The target is a HicA family toxin from a Planctomycetota bacterium, the toxin half of a type II toxin-antitoxin system. HicA toxins are generally small RNA-cutting enzymes. The sequence used here may be one domain of the protein.

Target sequence: MSKGRGIPSLKLRSILKVLTAAGFIPLRTRGSHTFFHHPDCRRLTVSLHPSAEAGPPIVKKIIRDAGLTEAQFLELL

The binder is a nanobody, a single antibody domain that reaches its target mainly through three loops, CDR1, CDR2 and CDR3. Residues are numbered sequentially along each chain.

Starting nanobody: QVQLQESGGGLVQAGGSLRLSCAASGTLFGVLVEGWYRQAPGKEREFVAAITRNGKTHYADSVKGRFTISRDNAKNTVYLQMNSLKPEDTAVYYCAVFEILPKSGSFTIYWGQGTQVTVSS

The two are predicted to dock like this:
Amino acid sequence: MSKGRGIPSLKLRSILKVLTAAGFIPLRTRGSHTFFHHPDCRRLTVSLHPSAEAGPPIVKKIIRDAGLTEAQFLELL
Amino acid sequence: QVQLQESGGGLVQAGGSLRLSCAASGTLFGVLVEGWYRQAPGKEREFVAAITRNGKTHYADSVKGRFTISRDNAKNTVYLQMNSLKPEDTAVYYCAVFEILPKSGSFTIYWGQGTQVTVSS
Repeated sequence: MSKGRGIPSLKLRSILKVLTAAGFIPLRTRGSHTFFHHPDCRRLTVSLHPSAEAGPPIVKKIIRDAGLTEAQFLELL
Repeated sequence: QVQLQESGGGLVQAGGSLRLSCAASGTLFGVLVEGWYRQAPGKEREFVAAITRNGKTHYADSVKGRFTISRDNAKNTVYLQMNSLKPEDTAVYYCAVFEILPKSGSFTIYWGQGTQVTVSS
């Protein structure tokens, strides 16, 4: 559904901004992978080229992998 | 060429307090989060505390309620106030700055050289 829950295409900077606000701290980057640690011991890996935009399906996957609702994600954007 | 310099470490008795500082030299443009990590002898480096550009703070469970991270934007300095210190807090403490470059979107991590904190019983 192209008009779902209002998740936009986003550049890596915007995605990282939300993830760090949610407590995911970047540890390292290897290739297109950025590895995050959360203080509650969750780990998350995001695969995105630095200059690319992630379309809504990719952004939605990142939201799910981070354990966020789409509303929580948008509120931190 | 950003350099991070920690200070404020030292020897303190259990129950005491220390305040660590992390000053950045050079220009930072796209800071996402600033944080503190620590490494005890024979252990992996572990997360202690972080503060985001929006001022949100996050702490490891082992320090929550005892440690406070804060930032002074005018001085480009991050602080870690450590209260009720315990021998298990003994470690080298490192500050880190996570930056995303505004033009390229590339991610960069800067690490300090570390400052020793020793808590005696």

The site on the target combines one face of a helix (L12, R13, L16, K17, T20, A21) with neighbouring strands (I25 to T29, then T34, F36 and H37) and loop residues G23, P39 and P50. It is a greasy surface edged with positive charge from R13, K17 and R28. In the starting model, CDR3 residues F98, I100 and F107 covered much of the greasy part, helped by L32 and V33 from CDR1 and by Y37 and F47 from the framework.

The structures were modelled, and the effects on binding, however reasonable they look, are computed estimates rather than measurements. Each variant below carried one edit and was compared with the reference, the best design up to that point.

## F107->P in CDR3

In the starting nanobody, F107 rested against the target's L16 and P26. The edit replaced this large aromatic ring with proline, which is compact and rigid.

The variant ranked far better than the starting design and became the reference. P107 sat against L12 and L16, while the binder's F98 added contacts with T20, T34 and F36. A likely reason is that the smaller side chain left room for F98 to settle more fully.

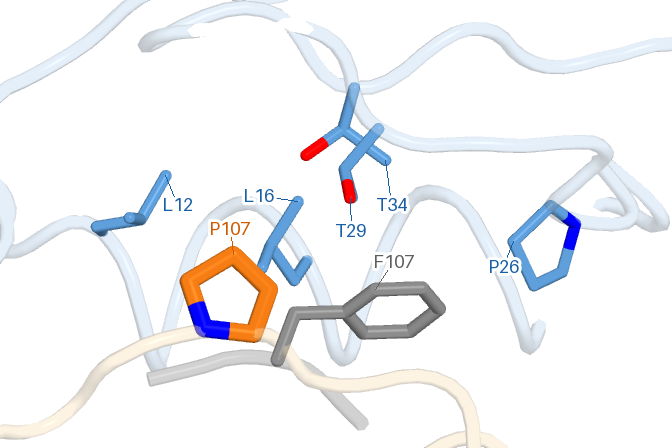
Close-up of F107->P, with the old side chain in gray, the new one in orange and target residues L12, L16, P26, T29 and T34 in blue. Dashes in these pictures mark polar contacts in a single prediction; the description keeps to bonds found in a majority of the models.

## S106->K in CDR3

S106, next to the new proline, only grazed the target's P50. Lysine brought a long, positively charged chain to the same spot.

Predicted binding was essentially unchanged, so the reference stayed as it was. K106 made only marginal contact, with G31 and P50, which probably gave its charge and length little to act on.

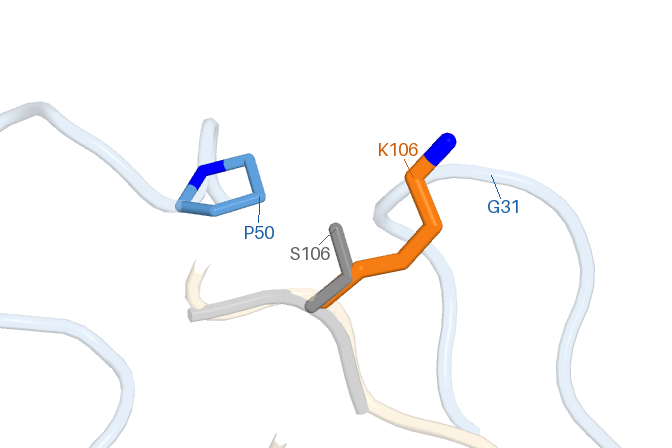
Close-up of S106->K near target residues G31 and P50.

## F98->L in CDR3

In the reference, F98 touched T20, P26, T34 and F36 on the target. Leucine is also greasy, but smaller and without an aromatic ring.

Predicted affinity fell, and F98 was kept. L98 held on to P26 alone, and the binder's I100 lost L16. New contacts from Y37, F47 and K56 did not make up the difference. Leucine was probably too small to cover the surface that phenylalanine had reached.

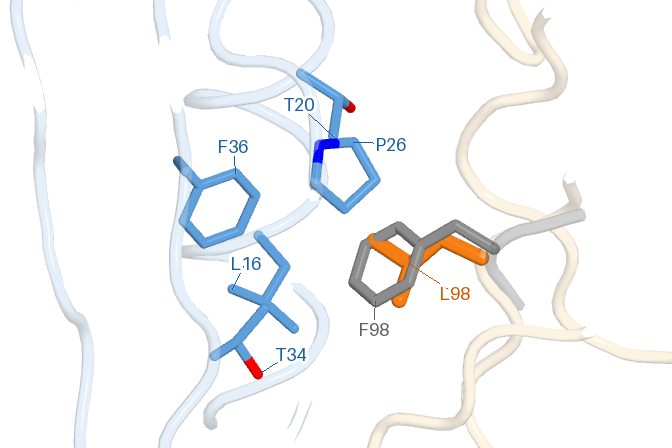
Close-up of F98->L with target residues L16, T20, P26, T34 and F36.

## P107->N in CDR3

This edit returned to position 107, where the reference proline lay against L12 and L16. Asparagine is similar in size but polar, and able to form hydrogen bonds.

The variant ranked worse, and P107 stayed. N107 did gain a hydrogen bond to T34 and kept L16, but it lost L12. One polar bond apparently did not repay the loss of greasy contact.

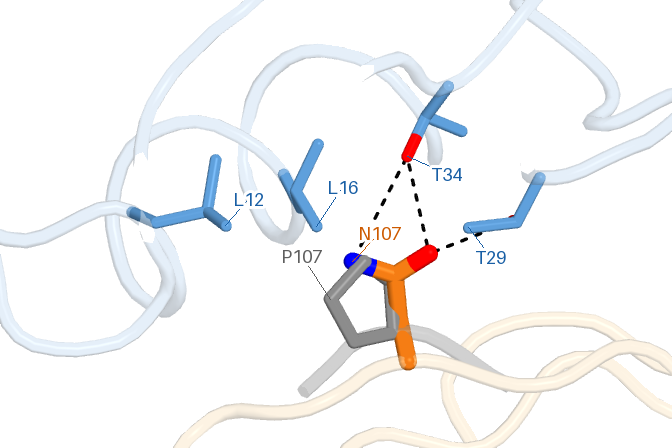
Close-up of P107->N with target residues L12, L16, T29 and T34.

## G105->A in CDR3

G105 has no side chain and passed close to the target's L12, R13 and P50. Alanine adds just one methyl group.

The modelled interaction became far weaker, and the glycine was retained. A105 was left near P50 only, while I100 lost L16 and P107 lost L12, although V33 picked up I25. The loop seems to have had little room for even a small side chain here.

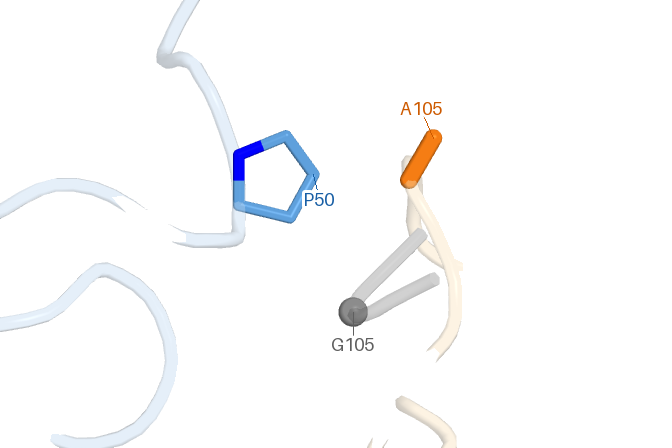
Close-up of G105->A beside target residue P50, with the old binder laid onto the new pose.

## I109->L in CDR3

I109 lay against P26 and R28 on the target's strand. Leucine has the same atoms in a different branching pattern.

The variant ranked about level with the reference, which did not change. L109 kept both contacts and added L27. Two greasy side chains of equal size appear interchangeable here.

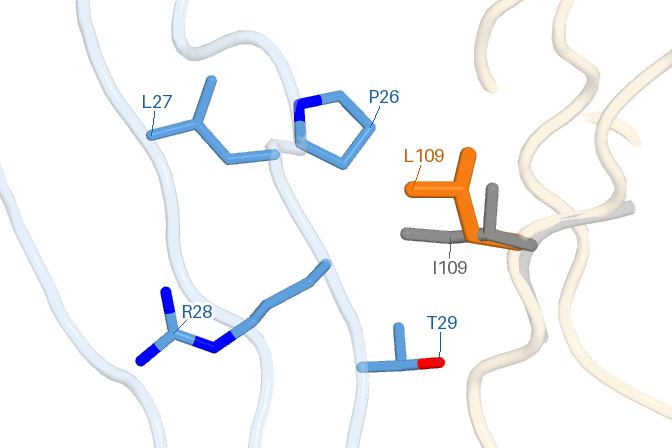
Close-up of I109->L with target residues P26, L27, R28 and T29.

## F98->M in CDR3

Position 98 came up again, with F98 still touching T20, P26, T34 and F36. Methionine offers a long, flexible, greasy chain in place of the flat ring.

The edit was computed to be unfavorable, so F98 remained. M98 reached L16 and P26 but gave up T20, T34 and F36. As with leucine, a greasy side chain without the ring covered less of this surface.

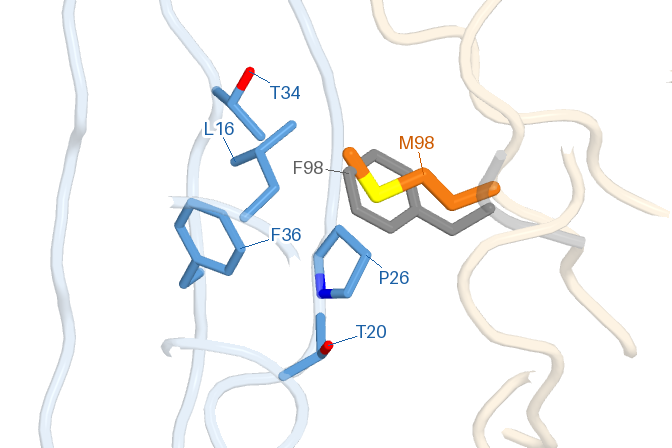
Close-up of F98->M with target residues L16, T20, P26, T34 and F36.

## S106->L in CDR3

S106 was still only skimming P50 in the reference. This time the edit introduced a greasy side chain.

Predicted binding again held level, and the serine stayed. L106 made fuller contact with S32 and P50, and P107 also met S32. The contacts do not explain why this brought no predicted gain.

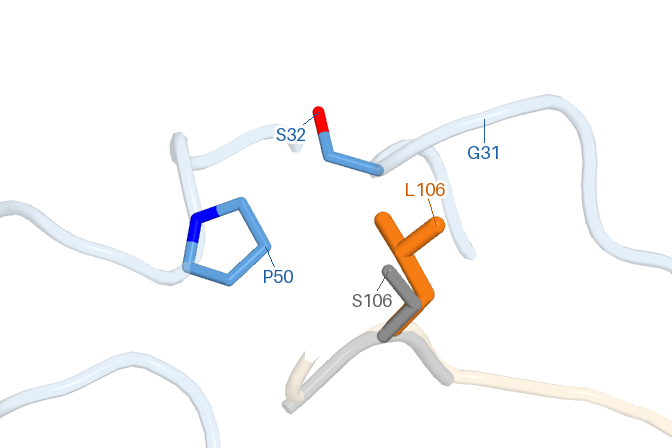
Close-up of S106->L with target residues G31, S32 and P50.

## A50->R in CDR2

A50, a small residue in CDR2, sat against the target's I25. Arginine is much larger and positively charged.

The variant ranked far worse, and A50 was kept. The model could not place this complex reliably, so its contacts cannot be read. A bulky charge facing a greasy isoleucine is a plausible cause.

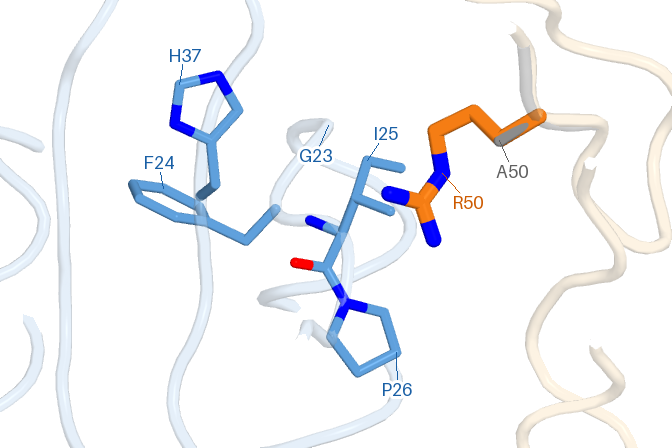
Close-up of A50->R, laid onto the earlier design's pose, with target residues G23, F24, I25, P26 and H37.

## G30->E in CDR1

G30 had no steady contact with the target. Glutamate gave the position a negatively charged side chain.

Predicted affinity rose, and the variant became the new reference, now carrying F107->P and G30->E. E30 formed salt bridges with the target's R13 and K17, while V33 gained I25 and F47 gained H37. Attraction between opposite charges is the simplest explanation.

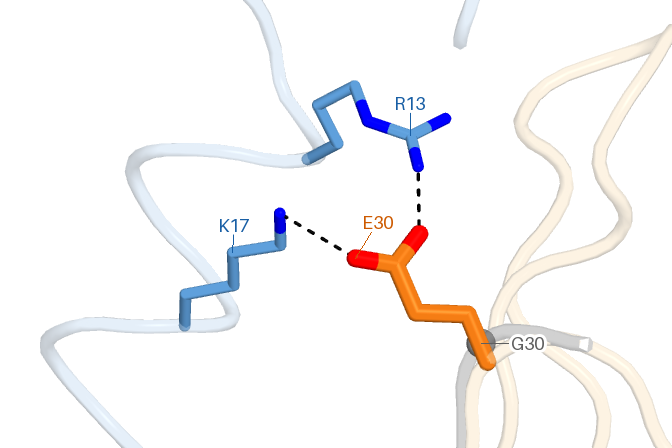
Close-up of G30->E with target residues R13 and K17.

## E30->R in CDR1

The new E30 was paired with R13 and K17. Arginine reversed its charge.

The variant ranked worse, and E30 stayed. R30 lay against R13, placing two positive charges close together, and V33 lost I25. Repulsion in place of attraction probably accounts for the drop.

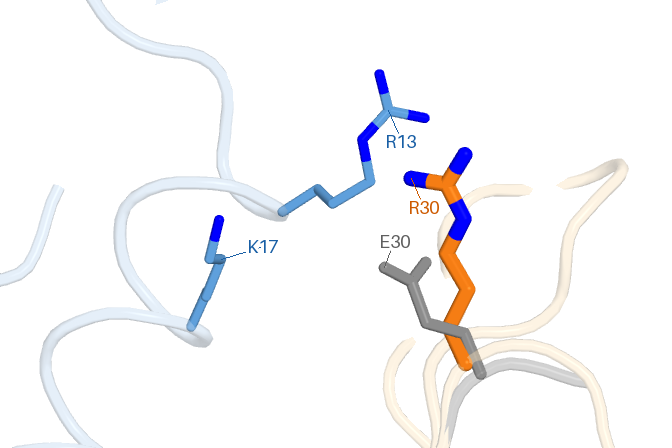
Close-up of E30->R with target residues R13 and K17.

## L32->R in CDR1

L32 touched L16, K17 and T20 on the target's helix. Arginine swapped a greasy side chain for a longer, positively charged one.

Predicted binding was reduced, and the leucine was kept. R32 still met K17 and T20 but lost L16. E30 also lost its contacts with K17, and F98 lost T34. A positive charge beside K17 was probably unwelcome.

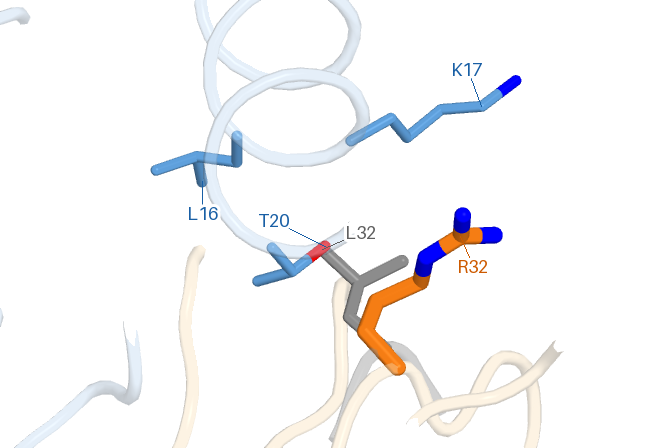
Close-up of L32->R with target residues L16, K17 and T20.

## L101->K in CDR3

L101 came only lightly into contact with the target's R13. Lysine replaced its greasy side chain with a charged one.

The modelled interaction was neither stronger nor weaker overall, so the reference stood. The backbone of K101 formed a hydrogen bond to R13. Since that contact does not use the side chain, its identity may matter little here.

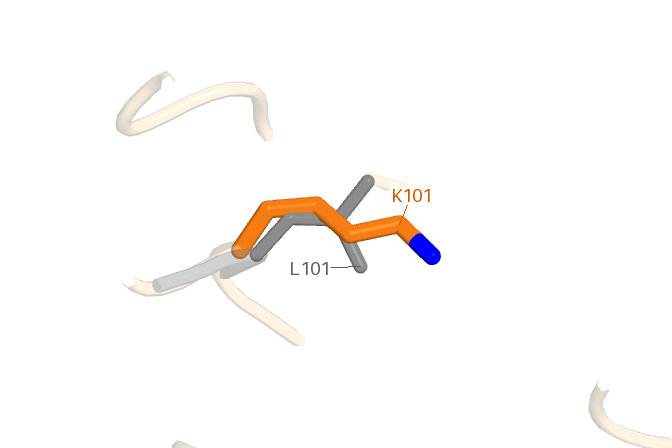
Close-up of L101->K, where no target residue is close enough to be drawn.

## R53->Q in CDR2

R53 had been close to R13, a like charge, in the starting model, and just brushed K17 in the reference. Glutamine is polar but uncharged.

The variant ranked better and became the reference, adding R53->Q to the two earlier edits. Q53 itself made only slight contact with K17 and T20. Nearby, T52 met T20, and N54 touched A21 and hydrogen-bonded to its backbone. Removing a positive charge from a positively charged neighbourhood likely helped.

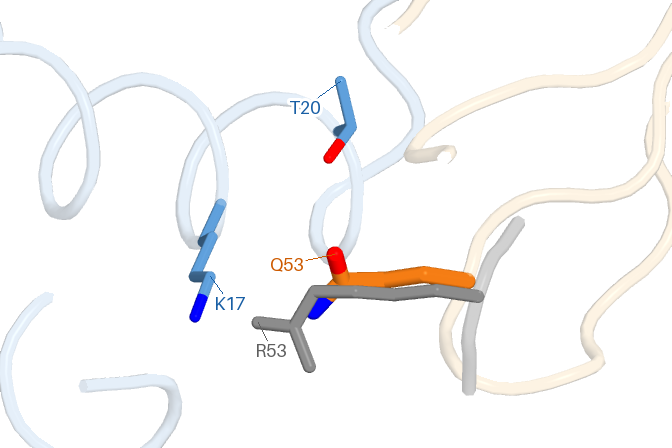
Close-up of R53->Q with target residues K17 and T20.

## I100->F in CDR3

I100 nestled against R13 and L16. Phenylalanine is greasy too, but bulkier.

Predicted affinity fell sharply, and I100 remained. F100 kept R13 but lost L16, while E30, L32 and N54 each lost a contact elsewhere. The larger ring probably fitted poorly in this space.

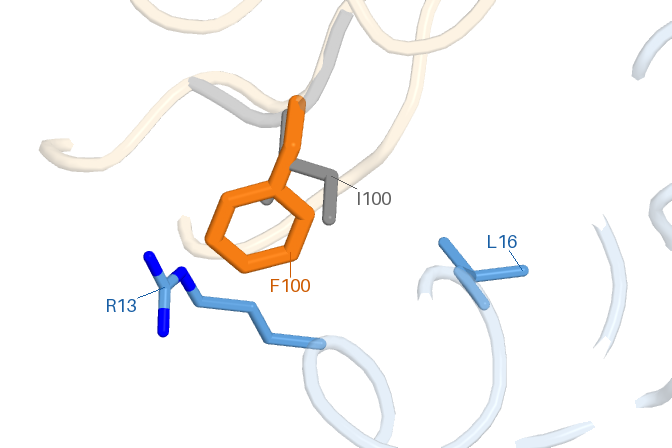
Close-up of I100->F with target residues R13 and L16.

## G105->R in CDR3

The last edit revisited G105, still close to L12, R13 and P50. Arginine brought both bulk and positive charge.

The variant ranked worse, leaving the reference in place. R105 only brushed P50, E30 lost its greasy contact with K17, and N54 lost A21. Bulk at this position again looks unfavorable, though size alone cannot explain why alanine fared worse still.

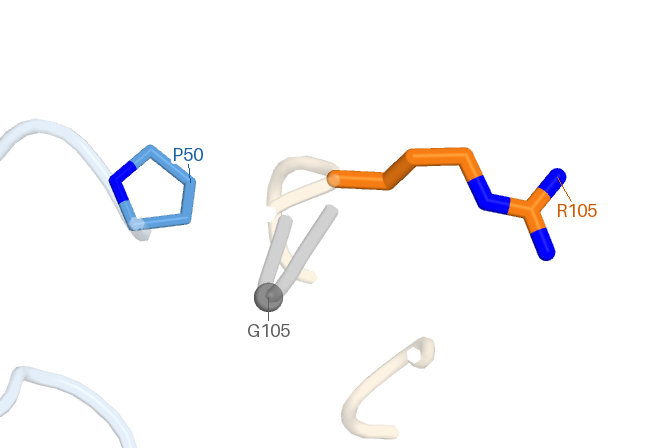
Close-up of G105->R beside target residue P50, with the old binder laid onto the new pose.

## The final design

The overall best design carried F107->P, G30->E and R53->Q. It ranked far better than the starting nanobody, with its interface modelled at moderate confidence.

Final nanobody: QVQLQESGGGLVQAGGSLRLSCAASGTLFEVLVEGWYRQAPGKEREFVAAITQNGKTHYADSVKGRFTISRDNAKNTVYLQMNSLKPEDTAVYYCAVFEILPKSGSPTIYWGQGTQVTVSS

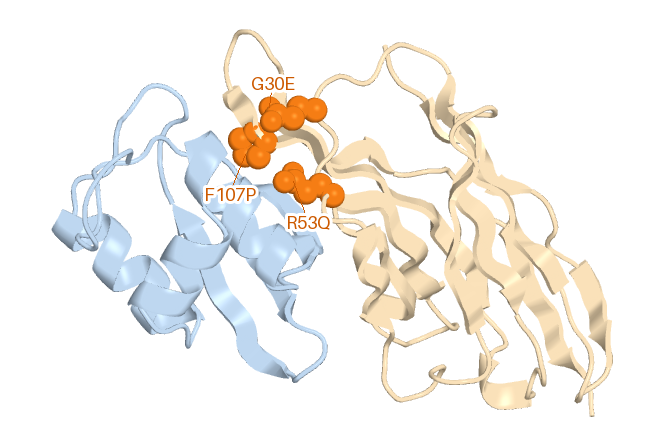
The whole final complex, with the target in pale blue, the binder in pale orange and the side chains that differ from the start as orange spheres.

## What this target wants from a binder

The predictions favor a greasy CDR3 core. Position 98 wants phenylalanine, whose ring spans T20, P26, T34 and F36 where leucine and methionine covered less. Position 100 wants isoleucine, which fits against R13 and L16 better than a larger ring. Position 107 favors compact, nonpolar proline over both phenylalanine and asparagine, and position 105 is best left as glycine.

Around that core, charge matters. A negative side chain at position 30 suits R13 and K17, and a neutral one at position 53 was preferred to arginine. Position 32 should stay greasy to keep L16, and position 50 should stay small beside I25. Positive charge is best avoided at positions 30, 32, 50 and 53.

Positions 101, 106 and 109 tolerated the edits tried, so they offer freedom more than predicted gain.